User: What is the target, and where does the antibody meet it?

Reply: It is a DUF4332 domain-containing protein from Actinomycetes, possibly just one domain. The antibody Fv sits on a patch of helices and loops rich in charged side chains. All structures and binding effects described here are computed predictions, not measurements.

User: Here are the sequences, numbered sequentially along each chain rather than by an antibody scheme.

Target: MSNVDAAVSRSCEMAHVENDLARIKGIGPKHAEVLKSIGVDSVKELRHRNAEKLKEMIETRHGKVIGLSVAECEDWISQAKALDS

Starting Fv: VH: QVQLVQSGAEVKKPGSSVKVSCKASGDYLRTGTLSWVRQAPGQGLEWMGGINLKYGTANYAPKFQDTVTITADKSTNTVYMEMRSLRSEDTAVYYCASKVKDDDADGTINPWGQGTLVTVSS VL: QSALTQPASVSGSPGQSITISCTGTSSDVDDDYEVSWYQQHPGKAPKLMIFDDNKRPSGVSNRFSGSKSGNTASLTISGLQVEDEADYYCSSFDYDDNLWVFGGGTKLTVL

Modelled complex:
């Protein structure tokens, strides 16, 4: 593998890890950073969460997040479970 | 690869504090969180808490919430675990261990530091 | 709070297969938590042997295999060798309390 190919491959792998949550419709970059800050940094992590607990954990760390609801968290988790099947 | 190197053994008196360090080297960018796990002589592994290295957010097992503080220094890639009000039953080997993203063991605790023996005796 | 129950000890002879169990105490059948297994020799740090129930990290012998059925995970070691004599711990993440849980450990003796 050439040095250029290796650098590109590594960059893609790092981007995939950092942005895995982007596979969830409704999770933008801001939401992804919020989730990562509380330990939810992948679809695999998200699929195991409870919507009410997730919202509570987010609010404990960040305070009230405008537009965040239990229903939105439920939708994210449902999508994560479908992707992880 | 991420390698974790811990500070040396400590001997402490009851009531004092200890601060153990864990320096992450190698591919530090792949380290997501760093945990502390202790093991008393002849006993099992006990998770104490962990810290997210990017955000500095720490969480603790309830047993350690009031006596343990975990902090990180991004400039030196070093995580610290401070335990206060030491008792003789806090004698243990203290391990740091990371949860590395984008590795064979993605989302689980690996690798581990070599361990730091903390002995609490009068 | 979650707990993982392991037998205190198991034993086997060189060349045999043995299985170590790890049973969660969760009452929720829908809790499908991924289990990992660690090997620890005396005086050494734990070494990851199995993650995600049944996956092996690079460098771990295929003599080690993992499985999970319901609330019980199993580590199977085939072709036992004297060097397999160690303590074995299962572990999982408690997503409701946001903390890691370890089993009590199993001492494997190879006779």
């Amino acid at each position: 593998m050439s040095n250029v190919d290796a650098a590109v491959s590594r960059s893609c792998e790092m981007a995939h890890v950092e942005n895995d949550l982007a596979r969830i419709k409704g999770i933008g970059p801001k939401h992804a950073e919020v989730l990562k800050s509380i330990g939810v940094d992948s679809v695999k992590e998200l699929r195991h969460r409870n919507a009410e607990k997730l919202k509570e954990m987010i609010e404990t760390r960040h305070g009230k997040v405008i537009g965040l609801s239990v229903a939105e968290c439920e939708d994210w988790i449902s999508q994560a479970k479908a992707l992880d099947s | 690869q991420v390698q974790l190197v811990q500070s040396g053994a400590e001997v402490k008196k009851p009531g004092s504090s200890v601060k153990v360090s864990c320096k992450a080297s190698g591919d530090y960018l792949r380290t997501g969180t760093l945990s502390w796990v202790r093991q008393a002589p002849g006993q099992g592994l006990e998770w104490m808490g962990g810290i997210n290295l990017k955000y500095g957010t720490a969480n603790y097992a309830p047993k350690f919430q009031d006596t343990v503080t975990i902090t990180a220094d991004k400039s030196t890639n070093t995580v610290y675990m401070e335990m206060r009000s030491l008792r003789s039953e806090d004698t243990a080997v203290y391990y740091c261990a990371s949860k590395v993203k984008d590795d064979d063991a993605d989302g689980t605790i690996n690798p581990w530091g070599q361990g730091t023996l903390v002995t609490v005796s009068s | 709070q979650s707990a993982l129950t392991q037998p205190a000890s198991v034993s086997g002879s060189p060349g045999q297969s043995i299985t170590i169990s790890c049973t969660g105490t969760s009452s929720d059948v829908d809790d499908d938590y991924e289990v990992s297994w660690y090997q620890q020799h005396p005086g050494k740090a734990p070494k990851l042997m199995i993650f995600d129930d049944n996956k092996r990290p690079s460098g771990v012998s295929n003599r080690f295999s993992g499985s999970k059925s319901g609330n019980t995970a199993s580590l199977t070691i085939s072709g036992l060798q004297v060097e397999d004599e160690a303590d074995y711990y299962c572990s999982s993440f408690d997503y409701d309390d946001n903390l890691w849980v370890f089993g009590g450990g199993t001492k494997l003796t190879v006779l």

Each trial is compared with the parent sequence, the best so far. What does heavy-chain T57S with light-chain Y95G do?

Reply: It scores far below the parent sequence. Originally, T57 in CDR-H2 hydrogen-bonds to the target's S37 backbone and rests on R61, while Y95 in CDR-L3 lies against target H48 and R49. Both swaps remove packing surface, but the variant has no reliable pose to interpret.

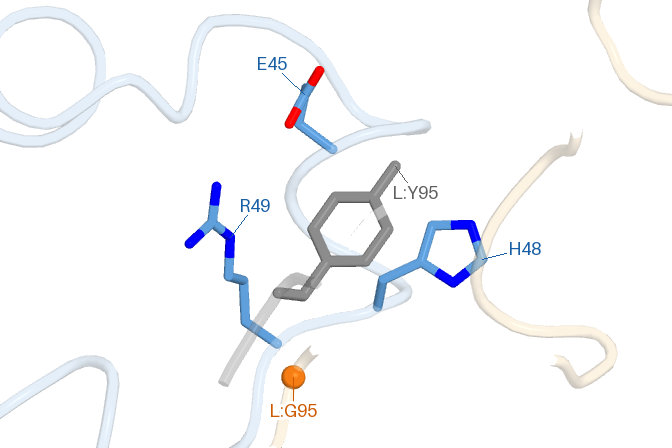
Light-chain Y95G, overlaid on the earlier pose near target E45, H48 and R49, with the old side chain gray, the new orange and target residues blue. Here and below, any dashes link polar atoms that lie close in one sampled model; some don't hold up in repeat predictions, and the text doesn't count them.

User: What about heavy-chain D102W with light-chain E34R?

Reply: The pair scores level. In CDR-L1, the charge reversal trades contacts with target K44, R47 and H48 for a salt bridge to E45, perhaps an even exchange. The CDR-H3 tryptophan only grazes target H16.

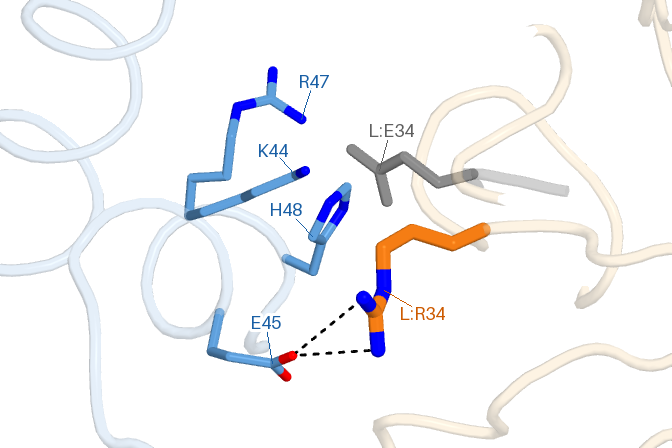
Light-chain E34R with target K44, E45, R47 and H48.

User: And heavy-chain N52I/A105G?

Reply: This scores above the parent sequence, and both swaps are kept. In CDR-H2, asparagine only brushed target K36, whereas isoleucine packs against I38, a plausible hydrophobic gain. The CDR-H3 glycine just reaches target S42, and in the shifted pose heavy-chain T57 hydrogen-bonds to target R61. Neither swap can be credited alone.

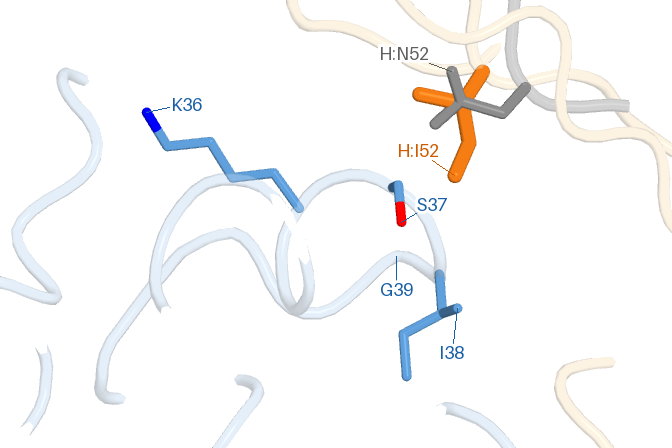
Heavy-chain N52I with target K36, S37, I38 and G39.

User: How does heavy-chain I52V/D103Q fare?

Reply: It scores below the parent sequence. Valine, one carbon shorter, loses the packing on target I38, and heavy-chain Y55 and T57 lose their hydrogen bonds to target R61. The CDR-H3 glutamine meets target C12, apparently without compensating.

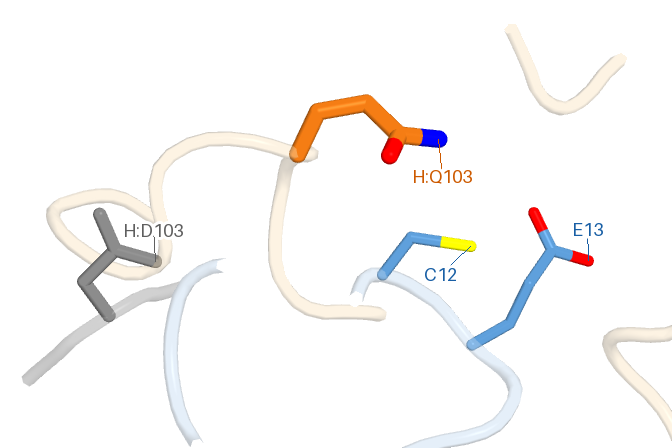
Heavy-chain D103Q near target C12 and E13, with the old binder overlaid on the new pose.

User: Heavy-chain Y28I/V100F with light-chain Y95F?

Reply: The result is about even. The heavy-chain positions, in CDR-H1 and CDR-H3, make no lasting contact either way. Phenylalanine keeps the packing on target H48 and R49 and the backbone hydrogen bond to R49, so the tyrosine hydroxyl looks dispensable.

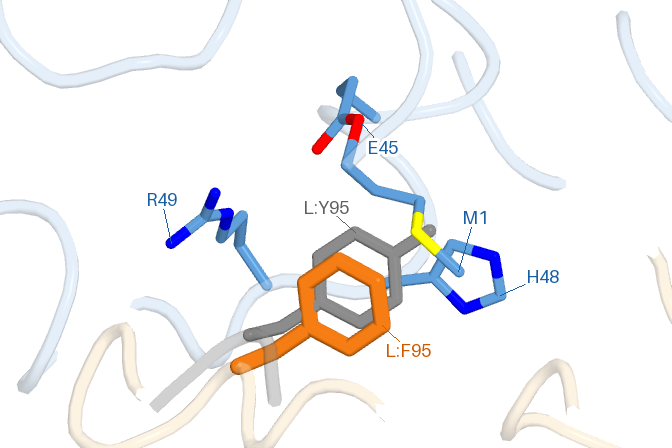
Light-chain Y95F with target E45, H48 and R49.

User: What happens with heavy-chain T31L/K101T?

Reply: It ties with the parent sequence. Position 31 in CDR-H1 stays off the target. In CDR-H3, threonine gives up the lysine's salt bridges to target D41 and E45, and the contacts don't explain why that costs so little.

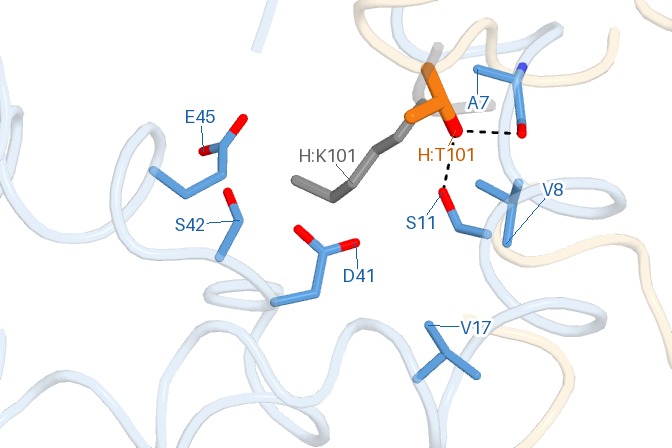
Heavy-chain K101T with target D41, S42 and E45.

User: Heavy-chain L29A with light-chain Y95S?

Reply: That scores far below the parent sequence. Serine still touches target H48 and R49 and adds a hydrogen bond to E45, but loses the backbone bond to R49 and offers less surface than a ring. Position 29 in CDR-H1 makes no steady contact, though shrinking it could disturb its loop.

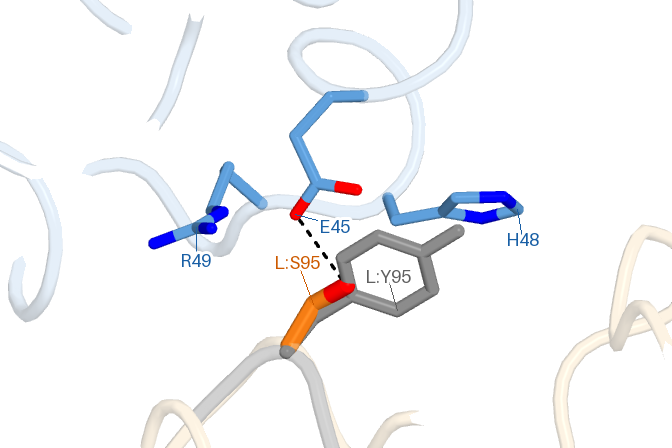
Light-chain Y95S with target E45, H48 and R49.

User: Now heavy-chain K54Y/T57Y with light-chain Y95E?

Reply: These score far below the parent sequence, with no dependable pose. The swaps remove the CDR-H2 lysine that pairs with target E33, put bulk where threonine bonds to target S37 and R61, and replace the CDR-L3 ring with an acid. Any could be responsible.

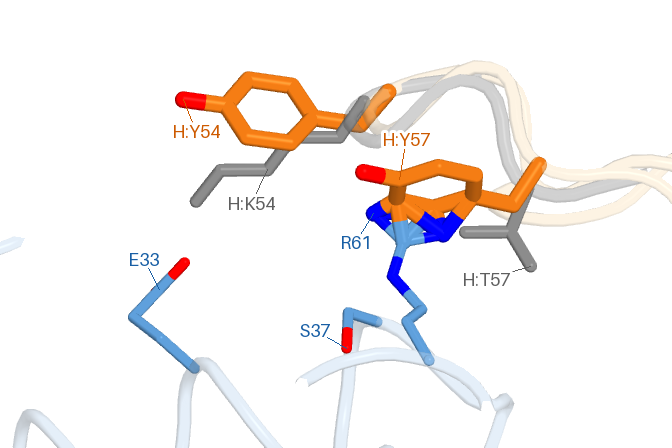
Heavy-chain K54Y/T57Y with target E33, S37 and R61.

User: What does heavy-chain D27V/Y55G do?

Reply: It scores below the parent sequence. In CDR-H2, glycine keeps the backbone bond to target R61 but loses the tyrosine's hydrogen bond to E33 and its packing on K36 and S37. The CDR-H1 valine merely skims target S11 and M14.

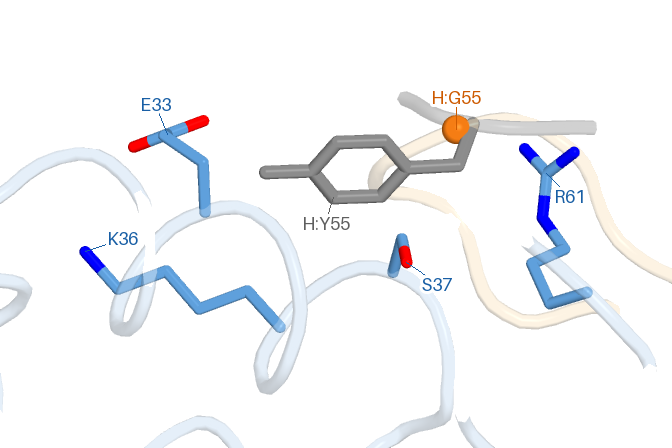
Heavy-chain Y55G with target E33, K36, S37 and R61.

User: And heavy-chain R30K with light-chain D32N?

Reply: There is little change. Position 30 in CDR-H1 remains out of contact, and position 32 in CDR-L1 bonds to target H48 through its backbone, which asparagine does equally well.

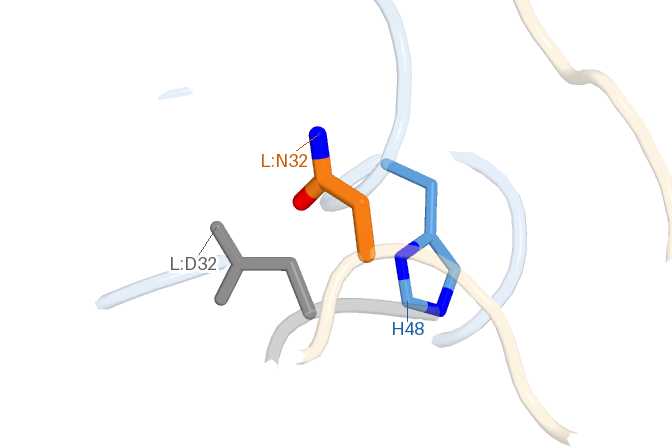
Light-chain D32N with target H48.

User: Heavy-chain D27E/Y55I?

Reply: The variant scores below the parent sequence. Position 27 makes no steady contact, and isoleucine retains only the packing on target S37. As with glycine at 55, heavy-chain T57 loses its bond to target S37, suggesting the tyrosine also helps seat the loop.

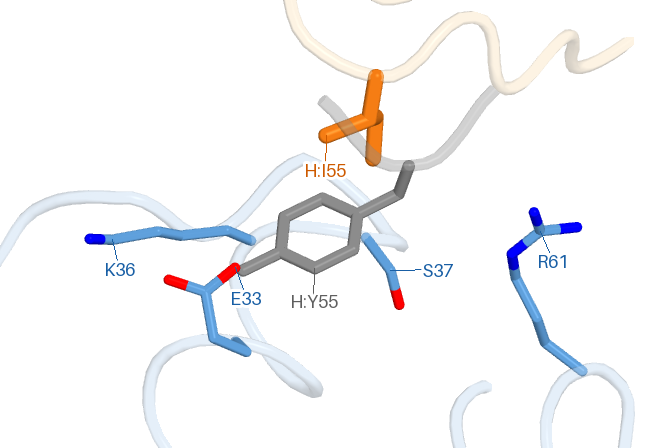
Heavy-chain Y55I with target E33, K36, S37 and R61.

User: How about heavy-chain D106T with light-chain D53N?

Reply: Together they score above the parent sequence and are carried forward. In CDR-H3, a salt bridge to target K44 becomes a hydrogen bond, while position 53 in CDR-L2 stays out of contact. Light-chain E34 gains packing on target H48. Shedding two negative charges may ease repulsion among the binder's many acids.

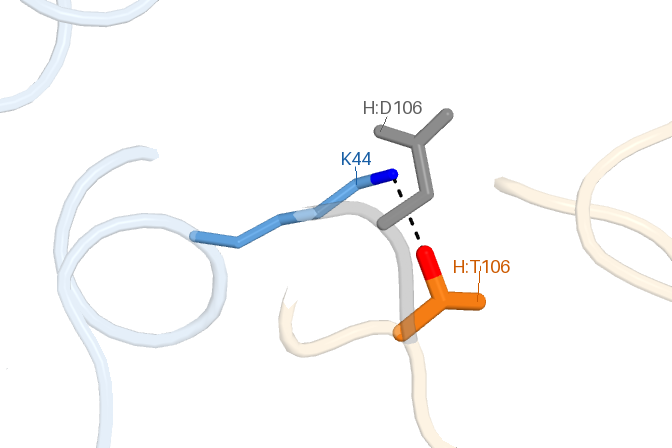
Heavy-chain D106T with target K44.

User: Heavy-chain T57I/D103Y?

Reply: This pair scores below the parent sequence. Isoleucine still leans on target R61 but has no hydroxyl to bond with it or the S37 backbone, a likely cause. Position 103 only grazes target H16, before and after.

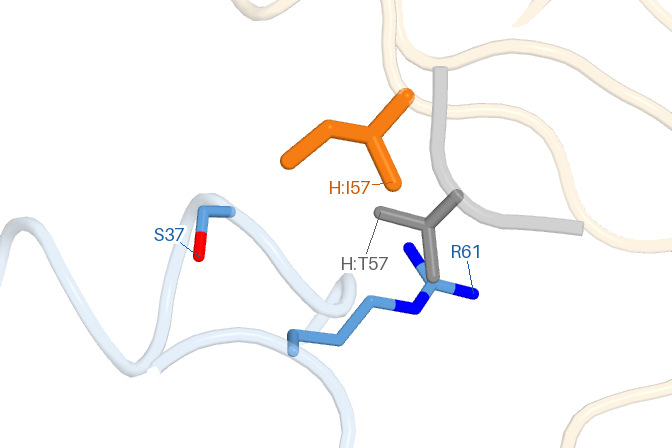
Heavy-chain T57I with target S37 and R61.

User: And heavy-chain T31D/D103K?

Reply: It scores on a par with the parent sequence. Position 31 remains clear of the target, and 103 loses only its faint touch on target H16, so charge seems unimportant at these spots.

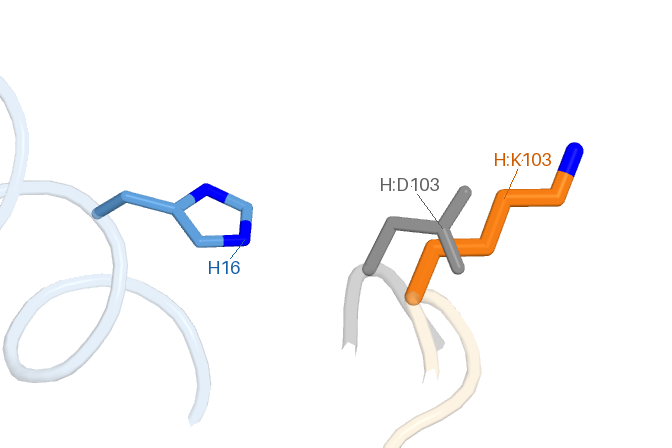
Heavy-chain D103K with target H16.

User: What about heavy-chain K101H/G107P with light-chain D32V?

Reply: The three score above the parent sequence and join it. Histidine replaces a salt bridge to target D41 with packing there and a hydrogen bond to E45. Proline adds packing on target E45 and may stiffen CDR-H3. As the pose shifts, heavy-chain K99 engages target G39 and D41, and heavy-chain G105 bonds to target S42. These gains apparently outweigh the salt bridge to target R47 that valine forfeits.

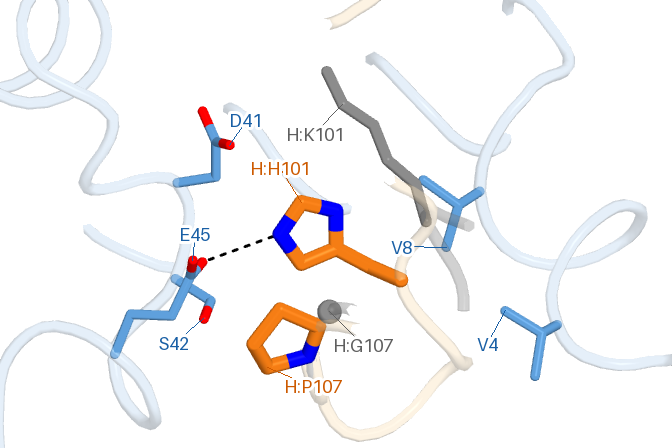
Heavy-chain K101H/G107P near target D41, S42 and E45, with the old binder overlaid on the new pose.

User: Heavy-chain T57W/D103M with light-chain N98W?

Reply: They score far below the parent sequence. Tryptophan at 57 loses the bond to target S37. In CDR-L3, the other tryptophan trades hydrogen bonds to target I38 and R49, and packing on M57, for contact with G39. Methionine reaches target V8 and E13, but the bulky rings probably displace the binder.

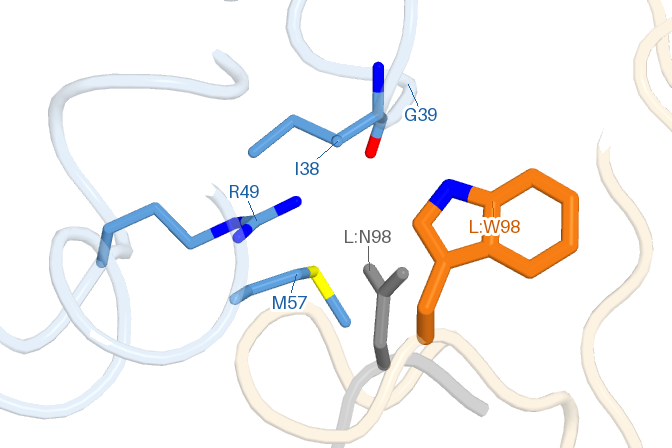
Light-chain N98W with target I38, G39, R49 and M57.

User: How does heavy-chain D102N/P107A do?

Reply: It scores below the parent sequence. Alanine hardly reaches target E45, and asparagine loses faint contacts with target V4, A7 and V8. CDR-H3 also loses its bonds to target G39 and S42, consistent with proline shaping the loop.

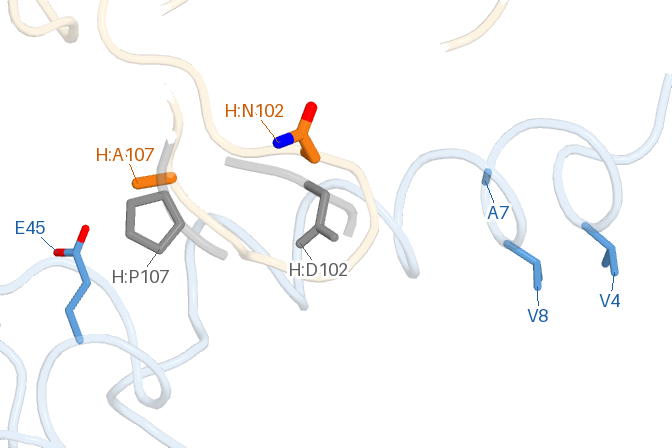
Heavy-chain D102N/P107A with target V4, A7, V8 and E45.

User: And light-chain Y95K/D96Q?

Reply: This scores far below the parent sequence. Lysine keeps the contacts with target H48 and R49 but loses E45 and brings positive charge near an arginine. Next door, glutamine exchanges a salt bridge to target K53 for backbone bonds to H48 and N50. Either swap could contribute.

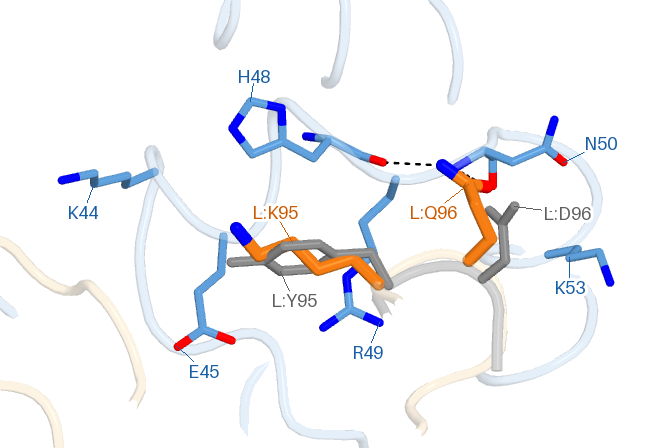
Light-chain Y95K/D96Q with target E45, H48, R49, N50 and K53.

User: Which design is best overall?

Reply: The one with heavy-chain N52I/K101H/A105G/D106T/G107P and light-chain D32V/D53N. It scores far above the start, with a confidently predicted interface.

Final Fv: VH: QVQLVQSGAEVKKPGSSVKVSCKASGDYLRTGTLSWVRQAPGQGLEWMGGIILKYGTANYAPKFQDTVTITADKSTNTVYMEMRSLRSEDTAVYYCASKVHDDDGTPTINPWGQGTLVTVSS VL: QSALTQPASVSGSPGQSITISCTGTSSDVDDVYEVSWYQQHPGKAPKLMIFDNNKRPSGVSNRFSGSKSGNTASLTISGLQVEDEADYYCSSFDYDDNLWVFGGGTKLTVL

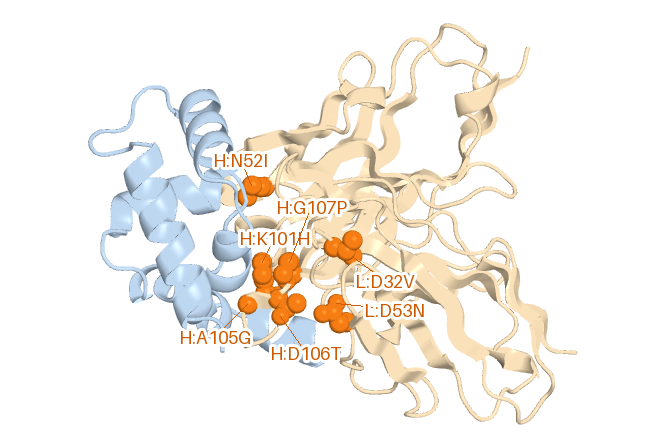
The whole final complex, with the target pale blue, the binder pale orange and side chains that differ from the start as orange spheres.

User: So what does this target want from a binder?

Reply: The predictions favor three contact regions, though the swaps came in groups, so individual roles are inferred.

In CDR-H2, they favor isoleucine at 52 against target I38, tyrosine at 55 across target E33, K36 and S37, and threonine at 57 bonding to target S37. Heavy-chain K54 pairs with target E33.

In CDR-H3, they favor K99 and H101 facing target D41 and E45, glycine at 105 beside target S42, a neutral hydrogen-bonding side chain at 106 for target K44, and proline at 107.

In CDR-L3, they favor an aromatic ring at 95 against target H48 and R49, an acid at 96 for target K53, and a compact polar residue at 98.

Avoid small or charged residues at light-chain 95, bulk at heavy-chain 57 or light-chain 98, and trimming heavy-chain 52, 55 or 107. Salt bridges alone are a poor guide, since several disappear with no predicted penalty.